# Mutations in a minibinder against TSI2

The target is TSI2 from *Pseudomonas aeruginosa*.

Target sequence: MGSSHHHHHHSSGLVPRGSHMMNLKPQTLMVAIQCVAARTRELDAQLQNDDPQNAAELEQLLVGYDLAADDLKNAYEQALGQYSGLPPYDRLIEEPAS

Starting binder: SPPSLEMLDDYRVFVEFVIAWLKGLGPPFAELVPQYEELLEELKALRASGREPTKEQIKELHEEFAEKRRELVAKVQEVNRAAAQ

Predicted starting complex, target first:
């Protein structure tokens, strides 16, 4: 009694999610994270200045930058699960020493 | 009008837009509406005085906006996690 069923099909539920690093390289994510963090600090500094003329526009831009930083953080946390030796996210967004 | 009074008007318009946007999205974003409505009333009160806000009042406003941004980002994260399930 032989079951000669060939098993040809792939399980269709396995979609590359977070396990495929080919979306963005960890180095690219780190650079982008640092650039977004630096620009966010610049925009915050402009808000602290005594010229209120663009303040609402700066707040609107900051919403966009904070949302982008969140997306990048989520992607980086996935990279931390796939690569060893990457620095923690908080180290990437630290303000450089004076 | 002085630039800092124009800033209050610009902030009011921005907050009114955010409130309408959050209401249109519905739950769970609509949960943020009451705190933005509180901020809106503060802006209206400052504007109604007709005096330019002090540097301290401006700093407090920026801190409130920063807090609201953090909470908005957190809500987006909550929605994104739920959608991924």
């Amino acid at each position: 009694m032989g079951s000669s069923h060939h098993h040809h099909h792939h399980s269709s539920g396995l979609v590359p999610r977070g396990s495929h690093m080919m979306n963005l390289k960890p180095q690219t994510l780190m650079v982008a994270i640092q650039c977004v963090a630096a620009r966010t600090r610049e925009l915050d500094a402009q808000l602290q200045n005594d010229d209120p003329q663009n303040a609402a526009e700066l707040e609107q831009l900051l919403v966009g930058y904070d949302l982008a930083a969140d997306d990048l953080k989520n992607a980086y946390e996935q990279a931390l699960g796939q690569y060893s030796g990457l620095p923690p996210y908080d180290r990437l967004i630290e303000e450089p020493a004076s | 009008s002085p630039p800092s009074l124009e800033m209050l008007d610009d902030y009011r318009v921005f907050v009114e837009f955010v409130i309408a946007w959050l209401k249109g999205l519905g739950p769970p974003f609509a949960e943020l509406v009451p705190q933005y409505e509180e901020l809106l009333e503060e802006l209206k009160a400052l504007r109604a005085s007709g005096r330019e806000p002090t540097k301290e009042q401006i700093k407090e406003l920026h801190e409130e906006f920063a807090e609201k941004r953090r909470e908005l980002v957190a809500k987006v994260q909550e929605v994104n996690r739920a959608a991924a399930q």

All structures and binding outcomes here are predictions, with no experimental measurements behind them.

## Phenylalanine 14 to leucine, phenylalanine 65 to asparagine, arginine 69 to tyrosine

The template, meaning the best design so far, is initially the starting binder. Its Phe14 packs against target Glu59 and Gln60, and its Phe65 against Glu59. Its Arg69 forms salt bridges with target Asp44, Glu59 and Asp66 and rests on Leu62 and Val63.

As a result of these mutations, predicted affinity decreases sharply. No reliable binding pose emerges; lost charge pairing and lost aromatic packing may both contribute.

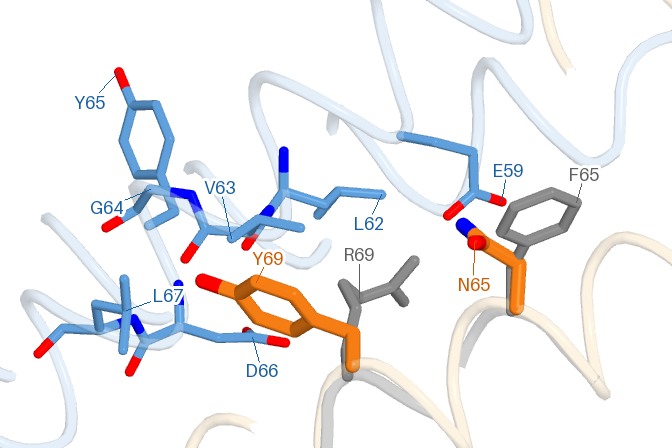
Arginine 69 to tyrosine and phenylalanine 65 to asparagine, overlaid on the template pose near target Glu59, Val63 and Asp66, with old side chains gray, new ones orange and target residues blue. In every panel, a dashed line is a polar contact in that particular model; the description keeps to bonds found in a majority of the models.

## Valine 73 to histidine

Binder Val73, on helix 3, lies against target Asp66 and Asp70. In terms of predicted binding, histidine makes the binder inferior to the template. Its placement is uncertain, perhaps because the ring fits poorly where compact valine sits.

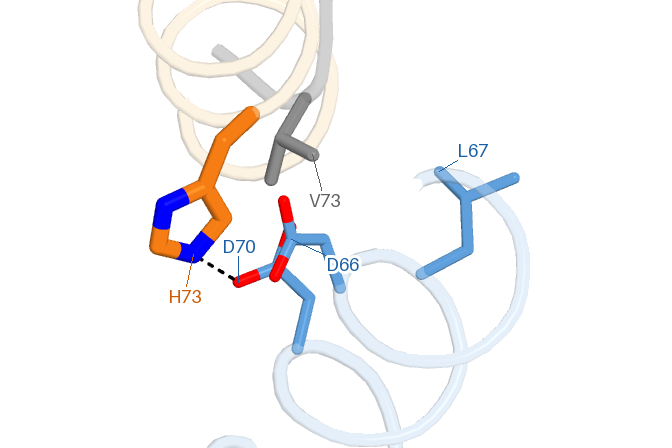
Valine 73 to histidine, with target Asp66, Leu67 and Asp70.

## Aspartate 10 to arginine, lysine 55 to isoleucine, leucine 72 to valine

Binder Asp10 grazes target Gln53 and Ala56, binder Lys55 has no stable contact, and binder Leu72 brushes target Val63. The prediction flags a possible affinity loss. Without a dependable pose, no single mutation can be blamed.

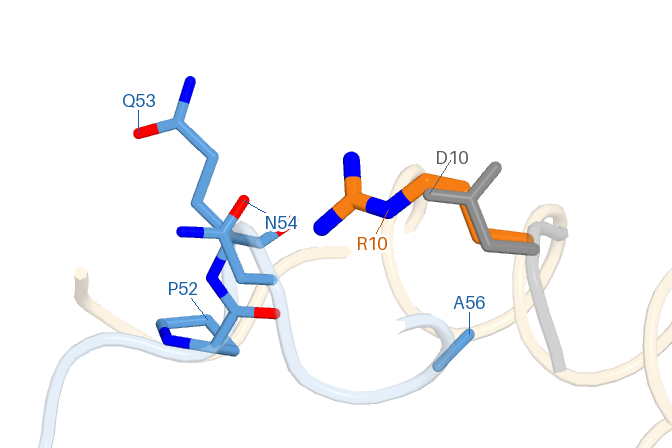
Aspartate 10 to arginine, overlaid on the template pose near target Gln53 and Ala56.

## Phenylalanine 14 to leucine, leucine 72 to arginine, valine 76 to isoleucine

Binder Phe14 contacts target Glu59 and Gln60, binder Leu72 skims target Val63, and binder Val76 meets target Leu67. This mutant is expected to bind less avidly than the template. No clear pose results, and disturbed nonpolar packing at any of these sites could be responsible.

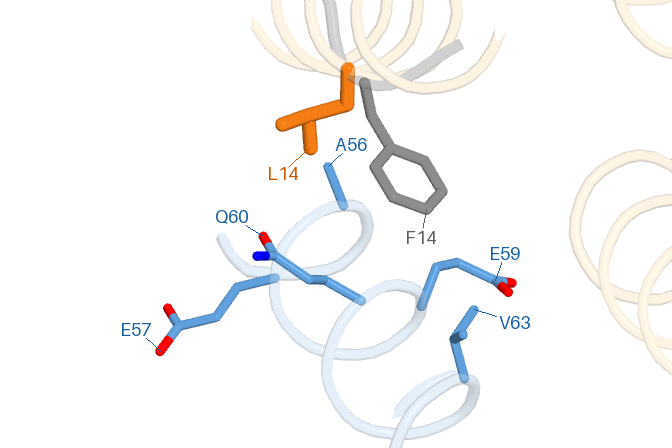
Phenylalanine 14 to leucine, overlaid on the template pose near target Glu59 and Gln60.

## Tyrosine 11 to leucine

Binder Tyr11, on helix 1, packs against target Ala55, Ala56 and Glu59. Per the model, leucine probably enhances recognition of the target greatly, and this mutant becomes the template.

Leu11 retains only the Ala56 contact. Binder His62 trades its hydrogen bond to the target Leu47 backbone for one to Glu59, and binder Leu72 gains packing against target Leu67. The smaller side chain may suit the alanine patch better, letting the helices settle against the target.

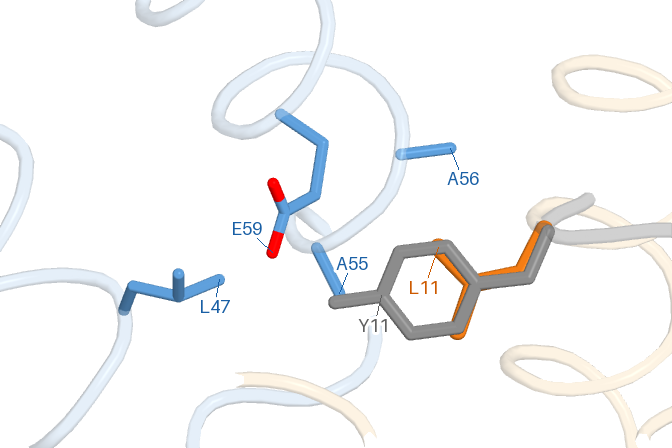
Tyrosine 11 to leucine, with target Leu47, Ala55, Ala56 and Glu59.

## Arginine 69 to tyrosine

In the new template, binder Arg69 pairs with target Glu59 and Asp66 and lies across Leu62 and Val63. The tyrosine mutant's computed affinity is seemingly far lower than the template's. No trustworthy pose remains, plausibly because a neutral ring cannot replace the salt bridges.

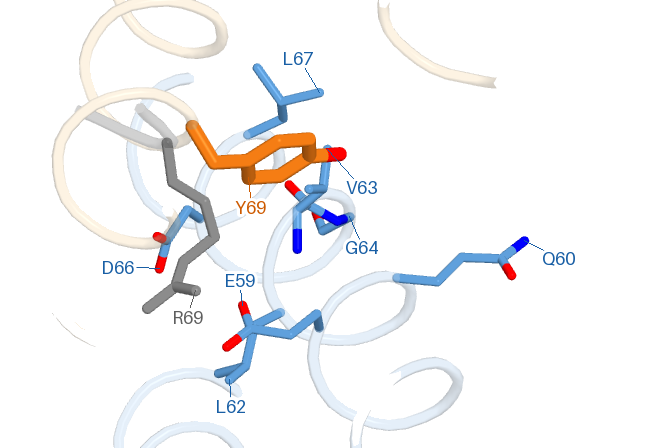
Arginine 69 to tyrosine, overlaid on the template pose near target Glu59, Leu62, Val63 and Asp66.

## Arginine 69 to methionine

Binder Arg69 offers both charge and an aliphatic stem to those same target residues. With methionine in its place, predicted affinity decreases steeply and the pose is unresolved. Methionine is long and flexible but uncharged, which suggests that packing alone is insufficient here.

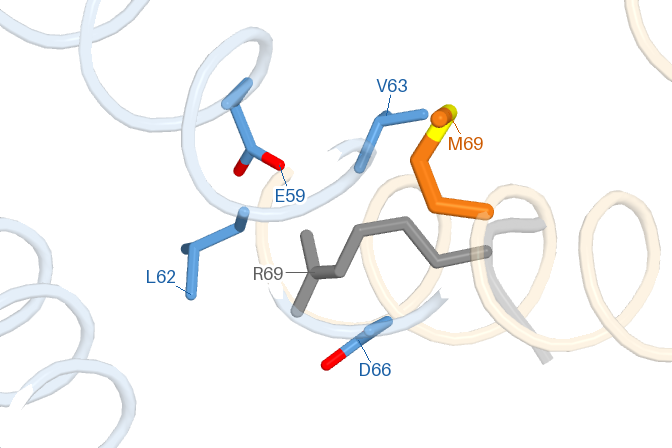
Arginine 69 to methionine, overlaid on the template pose near target Glu59 and Asp66.

## Proline 3 to tyrosine, leucine 11 to methionine, phenylalanine 14 to asparagine

Along binder helix 1, Pro3 meets target Pro52, Leu11 meets target Ala56, and Phe14 meets target Glu59 and Gln60. For modelled binding, these mutations presumably make the binder far inferior to the template. The pose is indeterminate, possibly because the helix's packing face changes in several places at once.

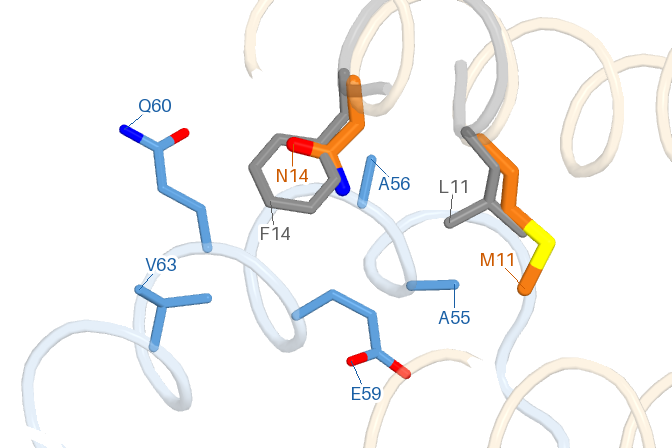
Phenylalanine 14 to asparagine and leucine 11 to methionine, overlaid on the template pose near target Ala56, Glu59 and Gln60.

## Proline 3 to valine, aspartate 10 to isoleucine, valine 73 to leucine

The binder's Pro3 rests on target Pro52, its Asp10 grazes target Gln53 and Ala56, and its Val73 contacts target Asp66 and Asp70. The calculation flags a possible large affinity loss. No convincing pose is found, and the individual effects cannot be separated.

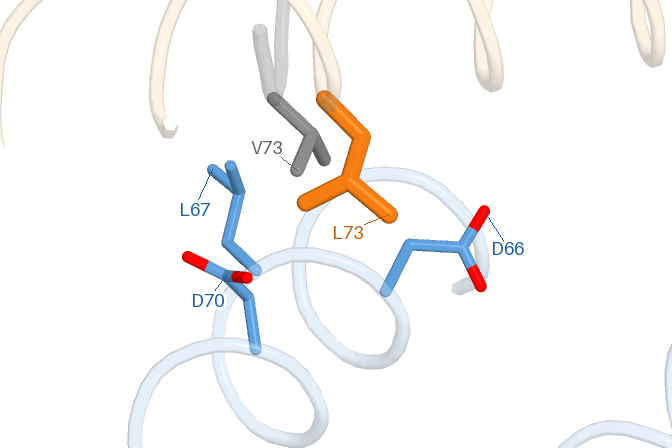
Valine 73 to leucine, with target Asp66, Leu67 and Asp70.

## Methionine 7 to phenylalanine, leucine 11 to phenylalanine, isoleucine 58 to threonine

Binder Met7 covers target Pro52 and Ala55, binder Leu11 touches target Ala56, and binder Ile58 has no lasting contact. This mutant is expected to bind much less avidly than the template. Its pose is uncertain; the rings may crowd the alanine patch, consistent with leucine outperforming tyrosine at position 11.

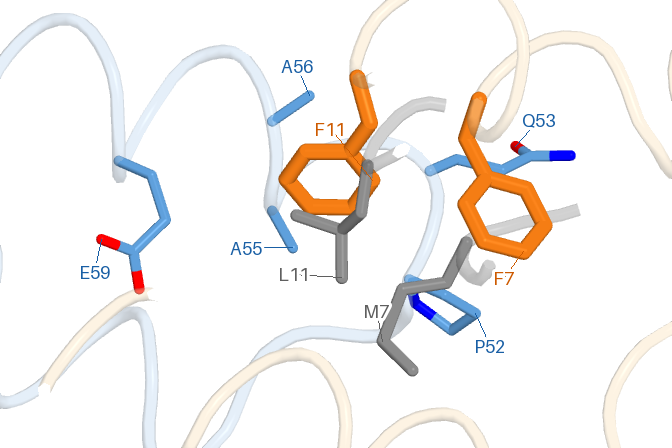
Leucine 11 to phenylalanine and methionine 7 to phenylalanine, with target Pro52, Ala55 and Ala56.

## Lysine 55 to tryptophan

Binder Lys55, on helix 3, lightly touches target Asp50 in this template. Per the model, tryptophan probably impairs recognition. Trp55 packs against target Pro52 and binder Leu11 gains target Ala55, so the new contacts do not explain the loss. Removing a positive charge near an acidic surface might.

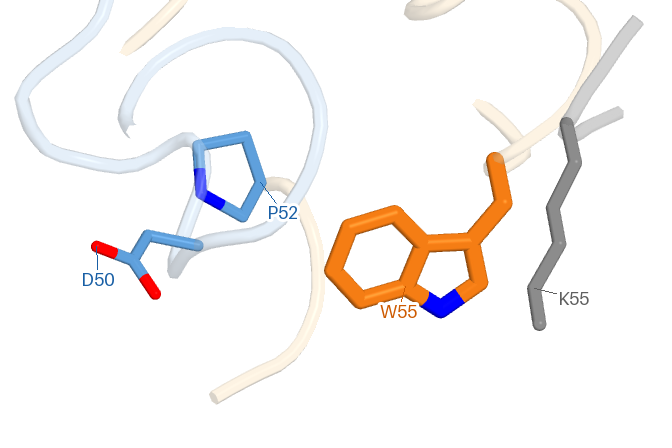
Lysine 55 to tryptophan, with target Asp50 and Pro52.

## Aspartate 10 to valine

Binder Asp10 makes only glancing contact with target Gln53 and Ala56. The valine mutant's predicted affinity appears much lower than the template's, with no settled pose. Such light contacts do not explain this, though valine's low helix propensity could matter.

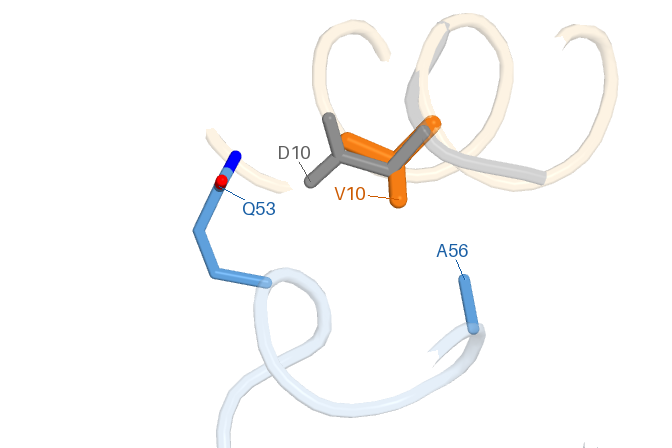
Aspartate 10 to valine, with target Gln53 and Ala56.

## Serine 4 to tryptophan, lysine 55 to aspartate, valine 73 to phenylalanine

Binder Ser4 and Lys55 brush target Pro52 and Asp50, respectively, while binder Val73 sits against target Asp66 and Asp70. As a result of the mutations, computed affinity falls sharply. No reliable pose emerges, with added bulk and charge repulsion both plausible causes.

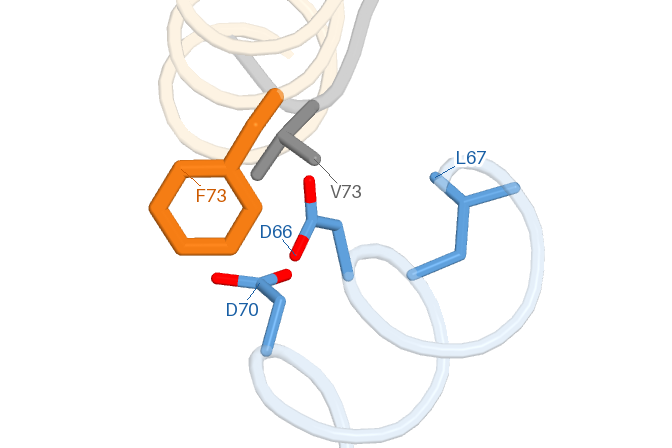
Valine 73 to phenylalanine, with target Asp66, Leu67 and Asp70.

## Glutamine 77 to aspartate

Binder Gln77, on helix 3, touches and hydrogen-bonds to target Asp70. In terms of predicted binding, aspartate makes the binder superior to the template, and the mutation is carried forward.

Asp77 hydrogen-bonds to target Asn74 instead, while lying near the like charge of target Asp70. The new bond may outweigh that repulsion.

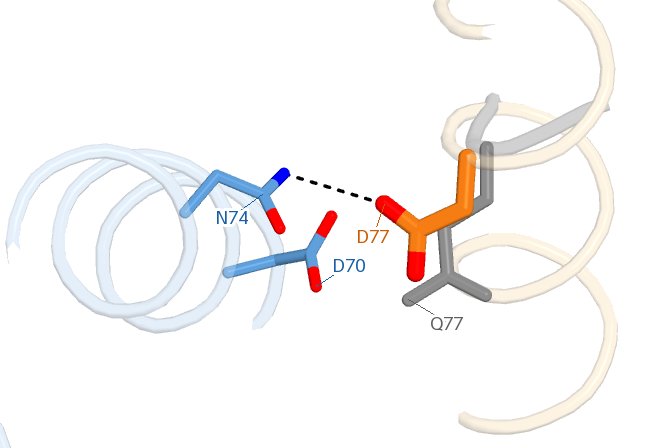
Glutamine 77 to aspartate, with target Asp70 and Asn74.

## Glutamate 64 to isoleucine

Binder Glu64, on helix 3, has no consistent target contact. The prediction flags isoleucine as possibly neutral for affinity, and the template stays. Ile64 also lacks a partner, which likely explains the tolerance.

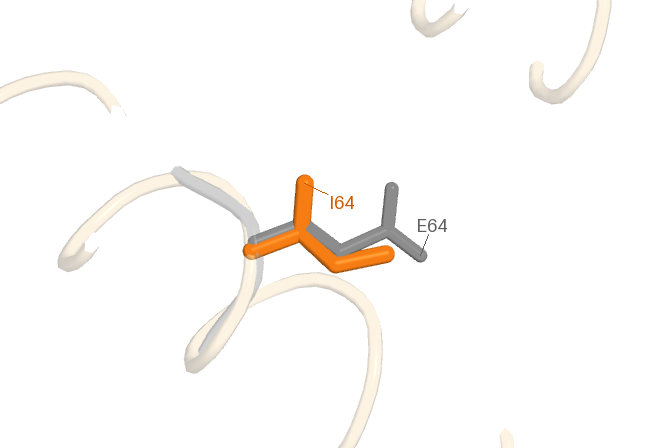
Glutamate 64 to isoleucine, with the template overlaid on the mutant pose and no target residue nearby.

## Phenylalanine 14 to lysine

Binder Phe14 spans target Glu59 and Gln60. With lysine, the binder is expected to bind less avidly than the template. Lys14 keeps only Gln60, the pose shifts, and binder Met7 loses target Pro52. No salt bridge to Glu59 appears, suggesting that the ring's broad surface matters more here than charge.

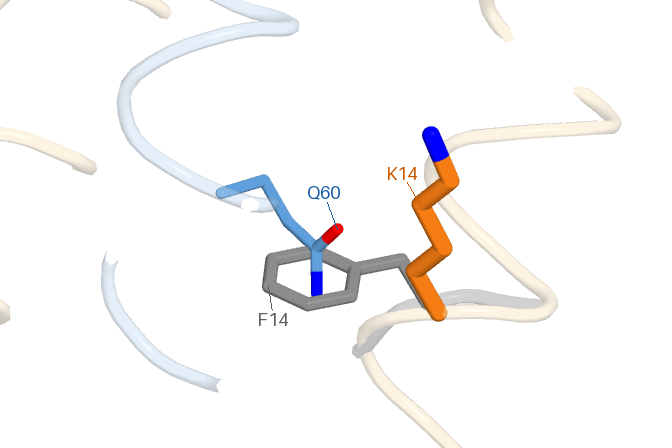
Phenylalanine 14 to lysine near target Gln60, with the template overlaid on the mutant pose.

## Glutamate 63 to arginine

Binder Glu63, on helix 3, makes no persistent target contact. Per the model, arginine probably leaves recognition intact, and it is not retained. Arg63 finds no partner either, so positive charge away from the interface seems to add little.

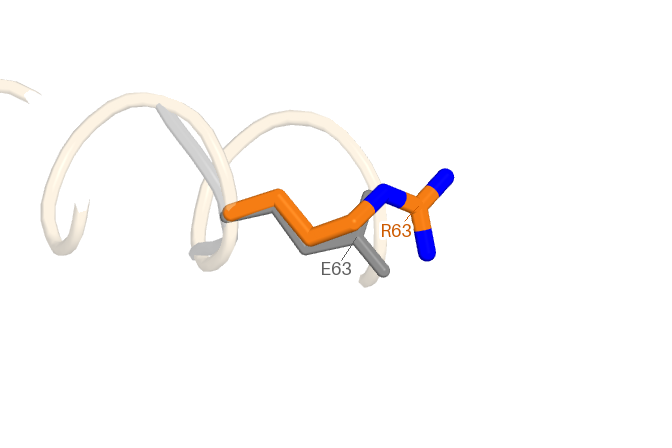
Glutamate 63 to arginine, with the template overlaid on the mutant pose and no target residue nearby.

## Lysine 55 to glutamate

Binder Lys55 just reaches target Asp50. The glutamate mutant's modelled affinity is seemingly far lower than the template's. Glu55 has no stable contact, and the binder adopts a different pose. Repulsion from Asp50 would fit charge reversal costing more than neutral tryptophan does.

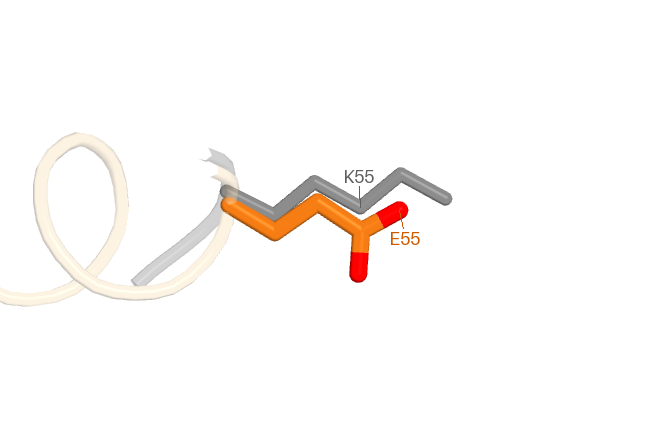
Lysine 55 to glutamate, with the template overlaid on the mutant pose and no target residue nearby.

## Phenylalanine 17 to arginine, leucine 40 to alanine, alanine 45 to serine

Binder Phe17, on helix 1, and Leu40 and Ala45, on helix 2, all lack sustained target contacts. As a result of these mutations, predicted affinity increases, and the mutant becomes the template.

Arg17 hydrogen-bonds to target Gln60, while binder Ala40 and Ser45 remain unengaged. That bond is a plausible contributor, but no mutant isolates it.

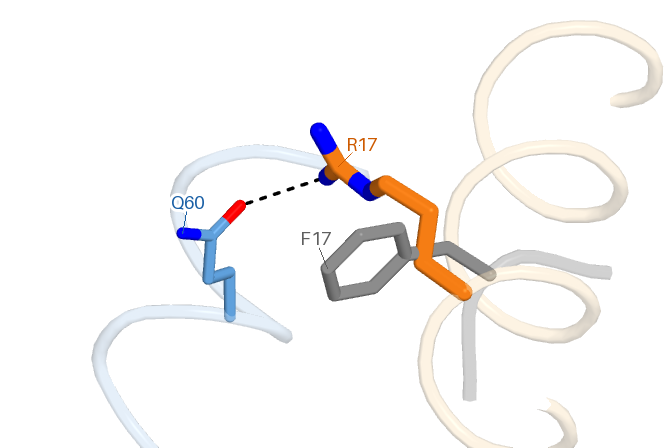
Phenylalanine 17 to arginine, with target Gln60.

## The resulting design and what TSI2 favors

The best design carries Leu11, Arg17, Ala40, Ser45 and Asp77, and is predicted to bind far better than the starting binder, with a confidently modelled interface.

Final sequence: SPPSLEMLDDLRVFVERVIAWLKGLGPPFAELVPQYEELAEELKSLRASGREPTKEQIKELHEEFAEKRRELVAKVDEVNRAAAQ

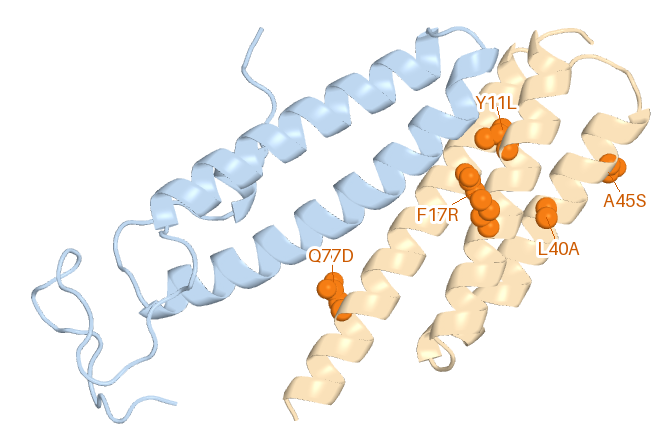
The final complex, with the target pale blue, the binder pale orange and side chains that differ from the start as orange spheres.

On binder helix 3, the predictions favor arginine at 69, pairing with target Asp44, Glu59 and Asp66. Around it, the binder's His62 and Phe65 engage target Glu59, its Leu72 covers target Leu67, and its compact Val73 fits against target Asp66 and Asp70. Aspartate at 77 supplies a hydrogen bond to target Asn74.

On helix 1, they favor nonaromatic, nonpolar Pro3, Met7 and Leu11 against target Pro52, Ala55 and Ala56. Binder Phe14 provides a ring over target Glu59 and Gln60, and a hydrogen-bond donor at 17 may help.

The predictions disfavor removing the binder's positive charge at 69 or 55, placing aromatic rings at 11 or 73, and replacing its Phe14 or even its lightly contacting Asp10.